# Recognition of an ANR Family Regulator by a Nanobody

A histidine lay among the aromatic side chains of one helix in the target, an ANR family transcriptional regulator. Its ring could both stack against other rings and take part in hydrogen bonds, while leucine, phenylalanine, tyrosine and arginine residues lined the surface around it. The binder was a nanobody of 126 residues, numbered here sequentially along the chain rather than by an antibody convention.

Target sequence: MKKLESYRDFSQHAAEMERAGAWKQAESAWEKAATVARRRENQEWAENRRLFCAHYVRYPARRPEVNHG

Starting nanobody: EVQLVESGGGLVQAGDSLRLSCTASGRTSSIRLTAWFRQAPGKEREFVSVIFLGIGLTDYADSVRGRFSISADSAKNTVYLQMNSLKPEDTAVYYCAVILAGDGAAGLGYDDLKHWGQGTQVTVSS

Modelled complex:
């Protein structure tokens, strides 16, 4: 259960959600990753990934990985 | 604090190519993505293409996939939209827009883009 306290926890979860095509959940996880990141590079990466996920939430007909599990 | 200028529009015939440019000035290091939208007379502005600059990924609307290509030259703060095999249906004013670091209204995404160029007209005659 618990955990998801570190940048690594949130970013790993976000990546899992991306692979599952769960774009809204991935976006939320990247947002949390950006919030807890201690390094600017990680904060920026997470924000970029959040925007990428948000794009597919908005334009779902283009989701390249809907069939991946 | 960021200014966007599109260029490269014009009048062409069906089947022709055009390359649009979106050149940014000001706080360009904050740009996280650049997107192209277009608006034809009497229609709502619609998504065309996007490049996510920090991660190097791109996407396209289905109506232009395979014909249009988006790319960036970061040294020139310029994003290009190469438009091949143009059709009369591509006739529109094309706008570029960006999302900056710090534009964050969390969870709002694309629908609240604040930074737009003035637009460049593309007209494709049959």

All structures and changes in binding were computed, not measured. In each trial a script made one or two replacements in the incumbent, the best design up to that point, and the variant was compared with it.

## D103G/L113I

Neither Asp103 nor Leu113, both in the binder's CDR3 loop, had a steady contact with the target. With D103G/L113I in place, predicted binding was stronger than for the starting design, and the variant became the incumbent.

The new residues made no steady contact either, but the backbone of binder Leu108 gained a hydrogen bond to target Arg50. The loop may have settled differently, although the effect could not be assigned to either replacement alone.

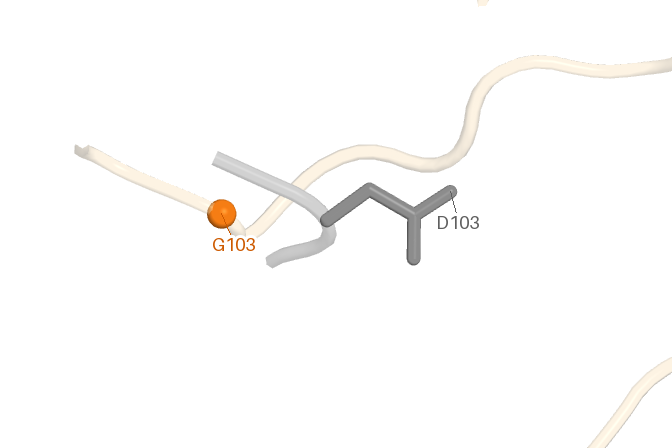
D103G is shown with no target residue near enough to draw; in the close-ups, old side chains are gray, new ones orange and target residues blue. The close-ups each come from a single predicted structure, whose polar contacts are dashed; only those that persist from model to model count as bonds in the text.

## L108S

Binder Leu108 met the target through that backbone hydrogen bond to Arg50. When introduced into the incumbent, L108S had essentially no effect on predicted binding and was not retained.

Ser108 had no steady contact, but in a shifted pose the backbone of binder Gly104 bonded to target Arg50, and binder Ile55 reached target Asn48. One backbone partner apparently substituted for another.

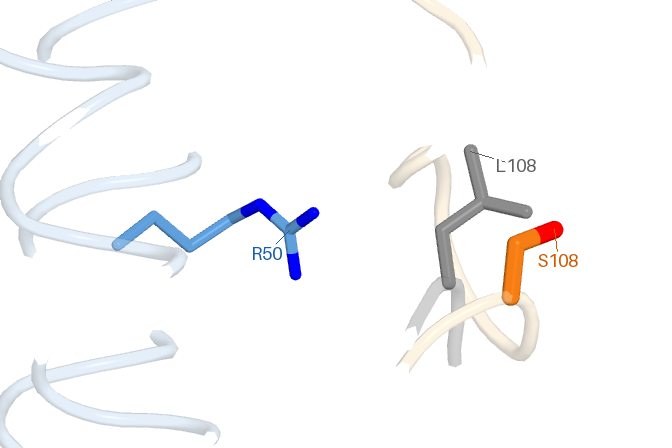
L108S is shown with target Arg50.

## D59P

Binder Asp59, in CDR2, hydrogen-bonded to target His55 and lay against both that residue and Tyr56. D59P yielded a far looser binder in the prediction.

No reliable pose emerged. Proline cannot supply the carboxylate's hydrogen bond and also constrains the backbone, so either change could have been responsible.

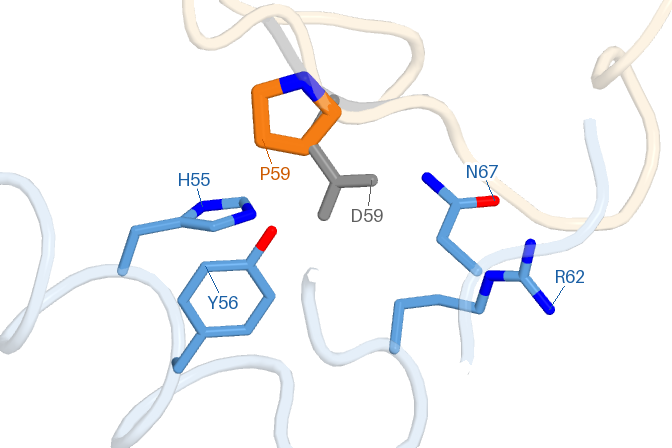
D59P is shown with target His55, Tyr56, Arg62 and Asn67.

## F52Y/L57F

In CDR2, binder Phe52 rested against target Leu51, Phe52 and His55, while binder Leu57 touched the same target phenylalanine. With F52Y/L57F in place, predicted binding fell steeply.

The model could not place the variant with confidence. Both replacements added bulk beside one target ring, which suggested crowding without showing which mattered more.

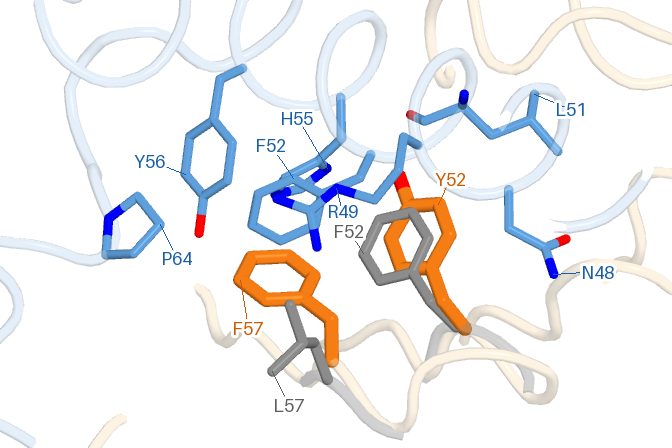
F52Y/L57F is shown with target residues including Leu51, Phe52 and His55.

## L33M/I55V

Binder Leu33, in CDR1, grazed target Leu51, and binder Ile55, in CDR2, lay against target Trp45 and Phe52. Carrying L33M/I55V, the binder was impaired in predicted binding relative to the incumbent.

Neither new residue held a steady contact, and binder Asp59 lost its packing against target Tyr56. Valine, one carbon shorter, may have failed to reach the aromatic rings, but the methionine could also have contributed.

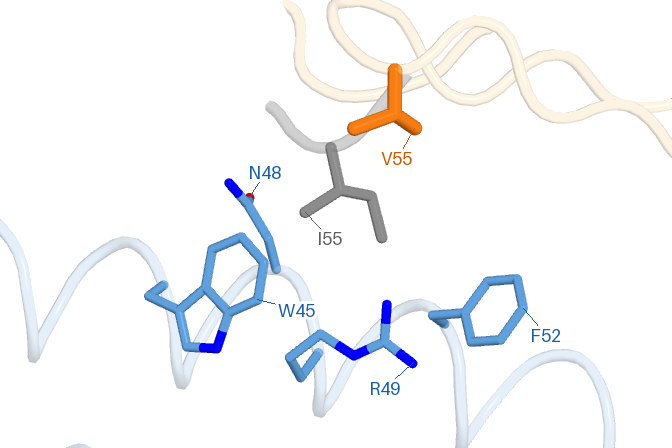
I55V is shown with target Trp45, Asn48, Arg49 and Phe52.

## F52L/Y110F

Binder Phe52 covered target Leu51, Phe52 and His55. Binder Tyr110, in CDR3, hydrogen-bonded to target His55 and packed against it, Arg58 and Tyr59. In the F52L/Y110F variant, the binder's modelled hold on the target was much weaker.

There was no dependable pose to inspect. The pair removed an aromatic ring and a hydroxyl group from around the histidine, and the costs of the two could not be separated.

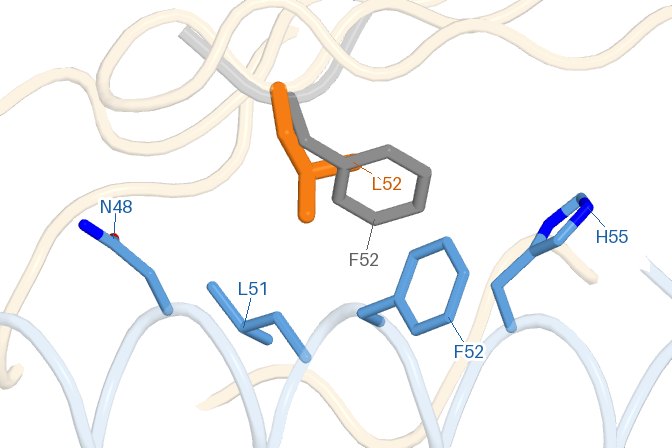
F52L is shown with target Asn48, Leu51, Phe52 and His55.

## R32E

Binder Arg32, in CDR1, lay against target Leu51. With R32E in place, predicted binding was weaker than for the incumbent.

Glu32 still touched the leucine, but its negative charge sat close to target Glu47. Since the packing survived, repulsion between the carboxylates was the likely cause.

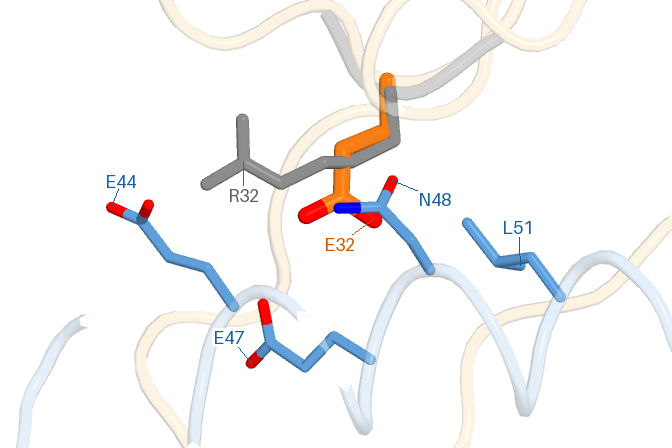
R32E is shown with target Glu44, Glu47, Asn48 and Leu51.

## D59L/Y110I

Binder Asp59 and Tyr110 each hydrogen-bonded to target His55 and packed against its neighbours. When introduced together, D59L/Y110I severely impaired predicted binding.

The variant had no credible pose. Neither aliphatic side chain can form a hydrogen bond, so the histidine would have lost both polar partners, a deficit that hydrophobic surface apparently could not offset.

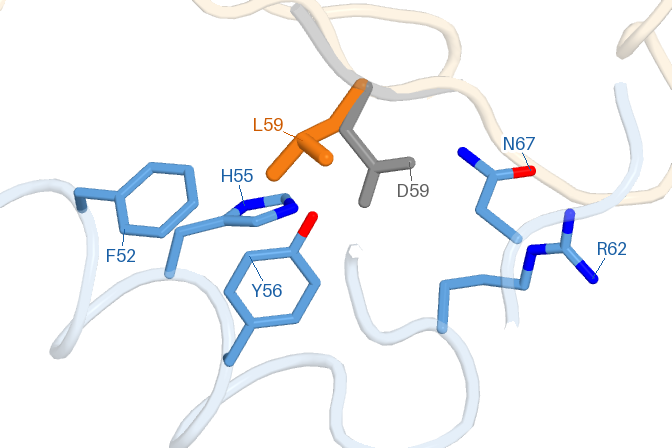
D59L is shown with target residues including His55, Tyr56 and Arg62.

## D59H/A101K

Binder Asp59 engaged target His55 and Tyr56, whereas binder Ala101, in CDR3, only brushed target Glu47. D59H/A101K yielded a much looser binder by computation.

The placement of the nanobody became uncertain. Histidine can form hydrogen bonds, but it is larger than aspartate and lacks the negative charge, so it may have been a poor substitute. An effect of the lysine could not be excluded.

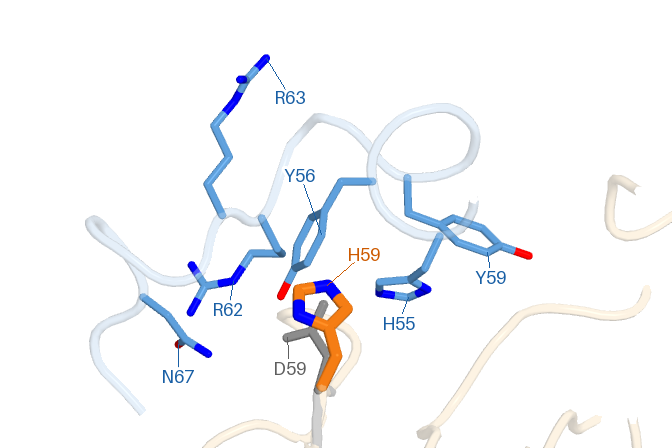
D59H is shown with target residues including His55, Tyr56 and Tyr59.

## L57S

Binder Leu57 packed against target Phe52. With L57S in place, predicted binding rose, and this variant became the incumbent.

Ser57 kept the contact with that ring. The pose shifted, and binder Phe52 no longer touched target Leu51. The contacts alone did not explain the gain, but a smaller residue may have let CDR2 settle more comfortably, consistent with the poor showing of the earlier pair that put phenylalanine here.

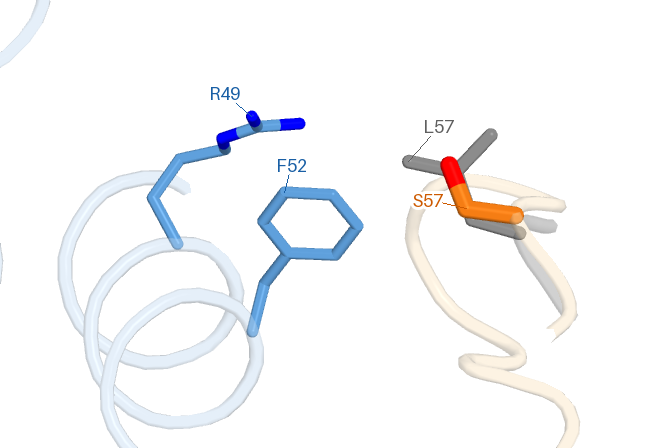
L57S is shown with target Arg49 and Phe52.

## G107Y

Binder Gly107, in CDR3, had no steady contact with the target. Carrying G107Y, the binder was about unchanged in predicted binding, and the incumbent stood.

The pose moved, and the tyrosine lay against target Glu47 and Arg50. Added contact did not amount to added predicted affinity, perhaps because flexible, charged side chains offered the ring little shelter.

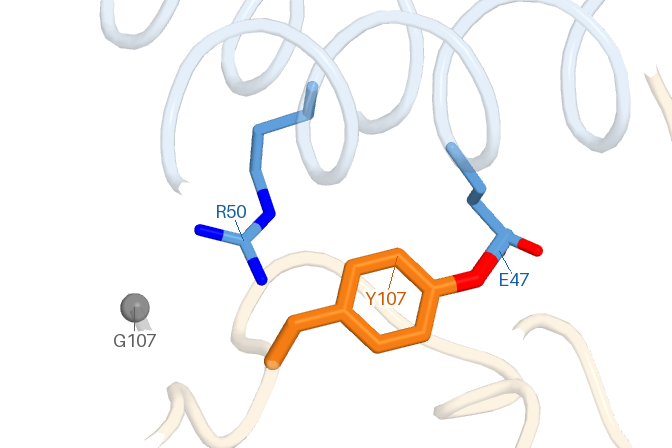
G107Y is shown with target Glu47 and Arg50.

## D59W/A106G

Binder Asp59 still bonded to target His55 and touched Tyr56, while binder Ala106, in CDR3, made glancing contact with target Glu27 and Arg50. In the D59W/A106G variant, the predicted hold on the target was far weaker.

No trustworthy pose was found. The bulky indole was a plausible cause, since every variant lacking Asp59 had fared badly, but the added glycine was not tested separately.

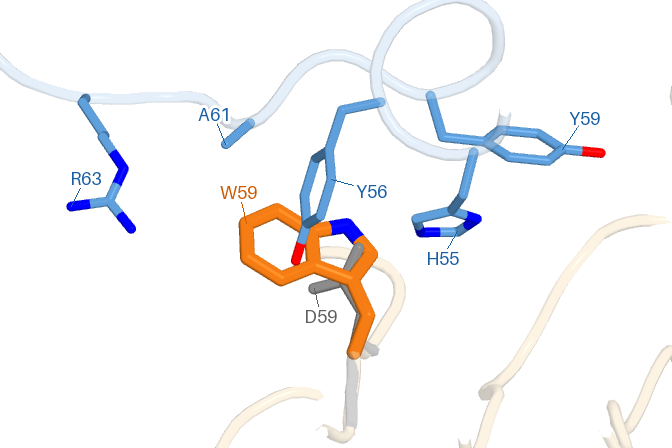
D59W is shown with target residues including His55, Tyr56 and Tyr59.

## K114M

Binder Lys114, near the end of CDR3, made no steady target contact. With K114M in place, predicted binding was stronger, and the variant took over as the incumbent.

Met114 also stayed clear of the target, but the pose shifted. Target Tyr59 gained packing from framework Phe37 and a hydrogen bond from binder Asp111, while binder Tyr110 reached target Ala54. The effect seemed indirect, possibly arising from the way CDR3 lay against the rest of the nanobody.

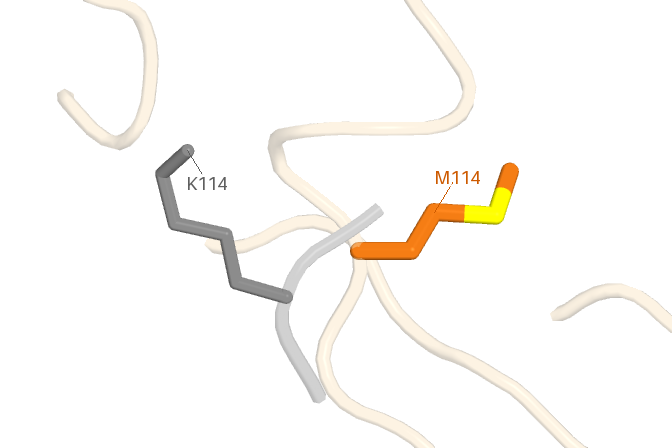
K114M is shown with no target residue close enough to draw.

## I113L

Binder Ile113 lightly touched target Leu51. When introduced into the incumbent, I113L, which restored the starting residue, had no appreciable effect on predicted binding and was not kept.

Leucine grazed target Arg50 and Leu51, and binder Asp62 lost contact with target Arg62. Either isomer evidently served at this marginal position, hinting that D103G had mattered more in the first trial, although the background had since changed.

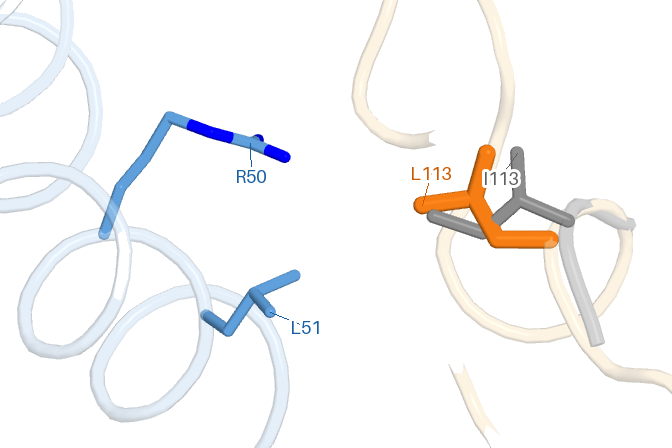
I113L is shown with target Arg50 and Leu51.

## Y110T

Binder Tyr110 now lay against target Ala54, His55, Arg58 and Tyr59, with its hydrogen bond to the histidine intact. Y110T yielded a far looser binder in the model.

Threonine made no steady contact. In the shifted pose, binder Asp111 lost its bond to target Tyr59 and binder Val50 left target His55. New interactions, including a salt bridge from binder Asp112 to target Arg58, did not compensate. A hydroxyl group was apparently of little use without the ring's reach and packing surface.

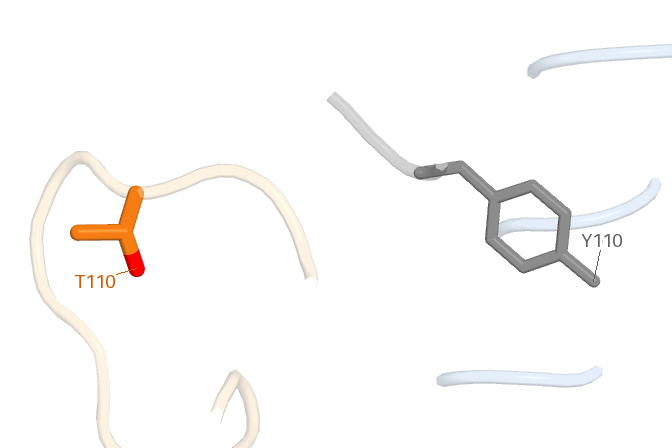
Y110T is shown with no target residue within drawing distance.

## I99R

Binder Ile99, at the base of CDR3, packed against target Leu51. With I99R in place, predicted binding fell sharply.

The complex could not be modelled confidently. A long, charged side chain probably fitted poorly where two compact hydrophobic groups had met.

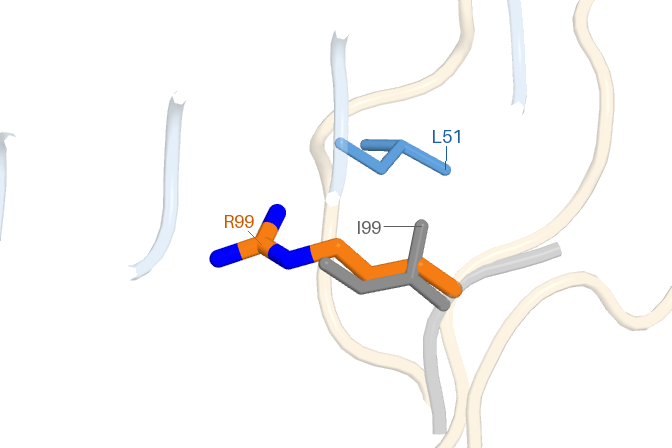
I99R is shown with target Leu51.

## F52V

In the incumbent, binder Phe52 rested on target Phe52 and His55. Carrying F52V, the binder was greatly impaired in predicted binding.

No convincing pose remained. Valine is hydrophobic but probably too small to span the two target rings, and this single replacement showed the position's importance directly.

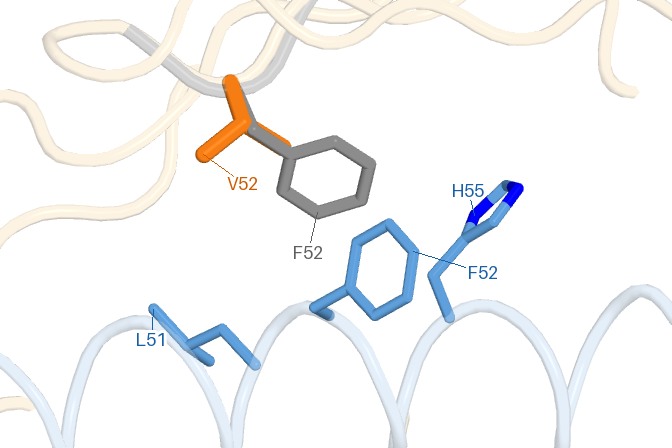
F52V is shown with target Leu51, Phe52 and His55.

## F52W

The same binder phenylalanine, lying against target Phe52 and His55, was next exchanged for tryptophan. In the F52W variant, the computed hold on the target was much weaker.

Trp52 touched both rings and target Leu51, and even hydrogen-bonded to that leucine's backbone. However, binder Val50 and Asp59 lost their packing against target His55, and binder Arg65 came near the like-charged target Arg62. The larger ring seemed to win its own contacts at the expense of the surrounding fit.

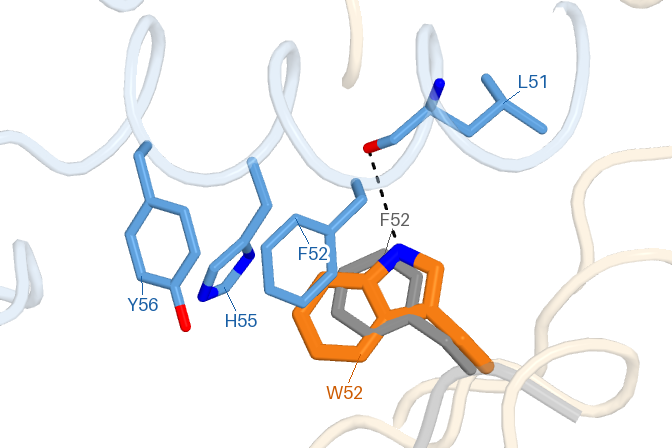
F52W is shown with target Leu51, Phe52, His55 and Tyr56.

## R32M/Y110M

Binder Arg32 touched target Leu51, and binder Tyr110 bonded to target His55 amid Ala54, Arg58 and Tyr59. With R32M/Y110M in place, predicted binding was far weaker than for the incumbent.

The pose was again unresolved. Methionine offers neither a flat ring nor a hydroxyl, so losing the tyrosine was a plausible explanation, though R32M may have added to the damage.

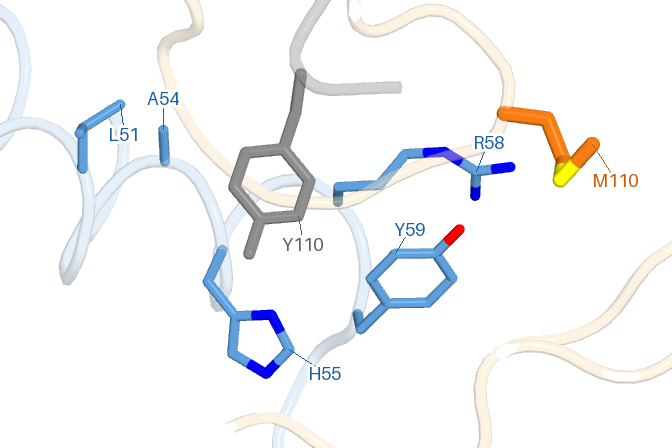
Y110M is shown with target Leu51, Ala54, His55, Arg58 and Tyr59.

## The resulting design

The best design carried L57S/D103G/L113I/K114M. It had a confidently modelled interface and was predicted to bind far better than the starting nanobody.

Final sequence: EVQLVESGGGLVQAGDSLRLSCTASGRTSSIRLTAWFRQAPGKEREFVSVIFLGIGSTDYADSVRGRFSISADSAKNTVYLQMNSLKPEDTAVYYCAVILAGGGAAGLGYDDIMHWGQGTQVTVSS

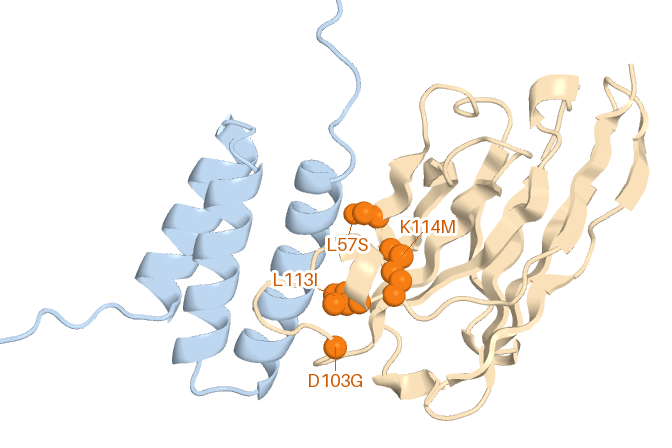
The final complex is shown with the target pale blue, the binder pale orange and side chains that differ from the start as orange spheres.

## What the target wanted from a binder

The predictions favored a closely fitted surround for target His55. Binder position 52 was best served by phenylalanine, with both valine and tryptophan far inferior. Position 110 favored tyrosine, which combined broad packing with a hydrogen bond, and position 59 favored aspartate as a compact second polar partner, although only proline was tried there alone.

Around this core, the models favored hydrophobic Ile99 against target Leu51, a small serine at binder position 57 and, less certainly, isoleucine at 55. Framework Phe37 and Phe47 packed against target Tyr59, while binder Asp111 bonded to it and formed a salt bridge with target Arg58. The changes to avoid were an acid at binder position 32 near target Glu47, arginine at 99, and loss of the groups around the histidine. Predicted gains came from leaving that core intact while trimming position 57 and altering CDR3 residues that had no steady contact of their own.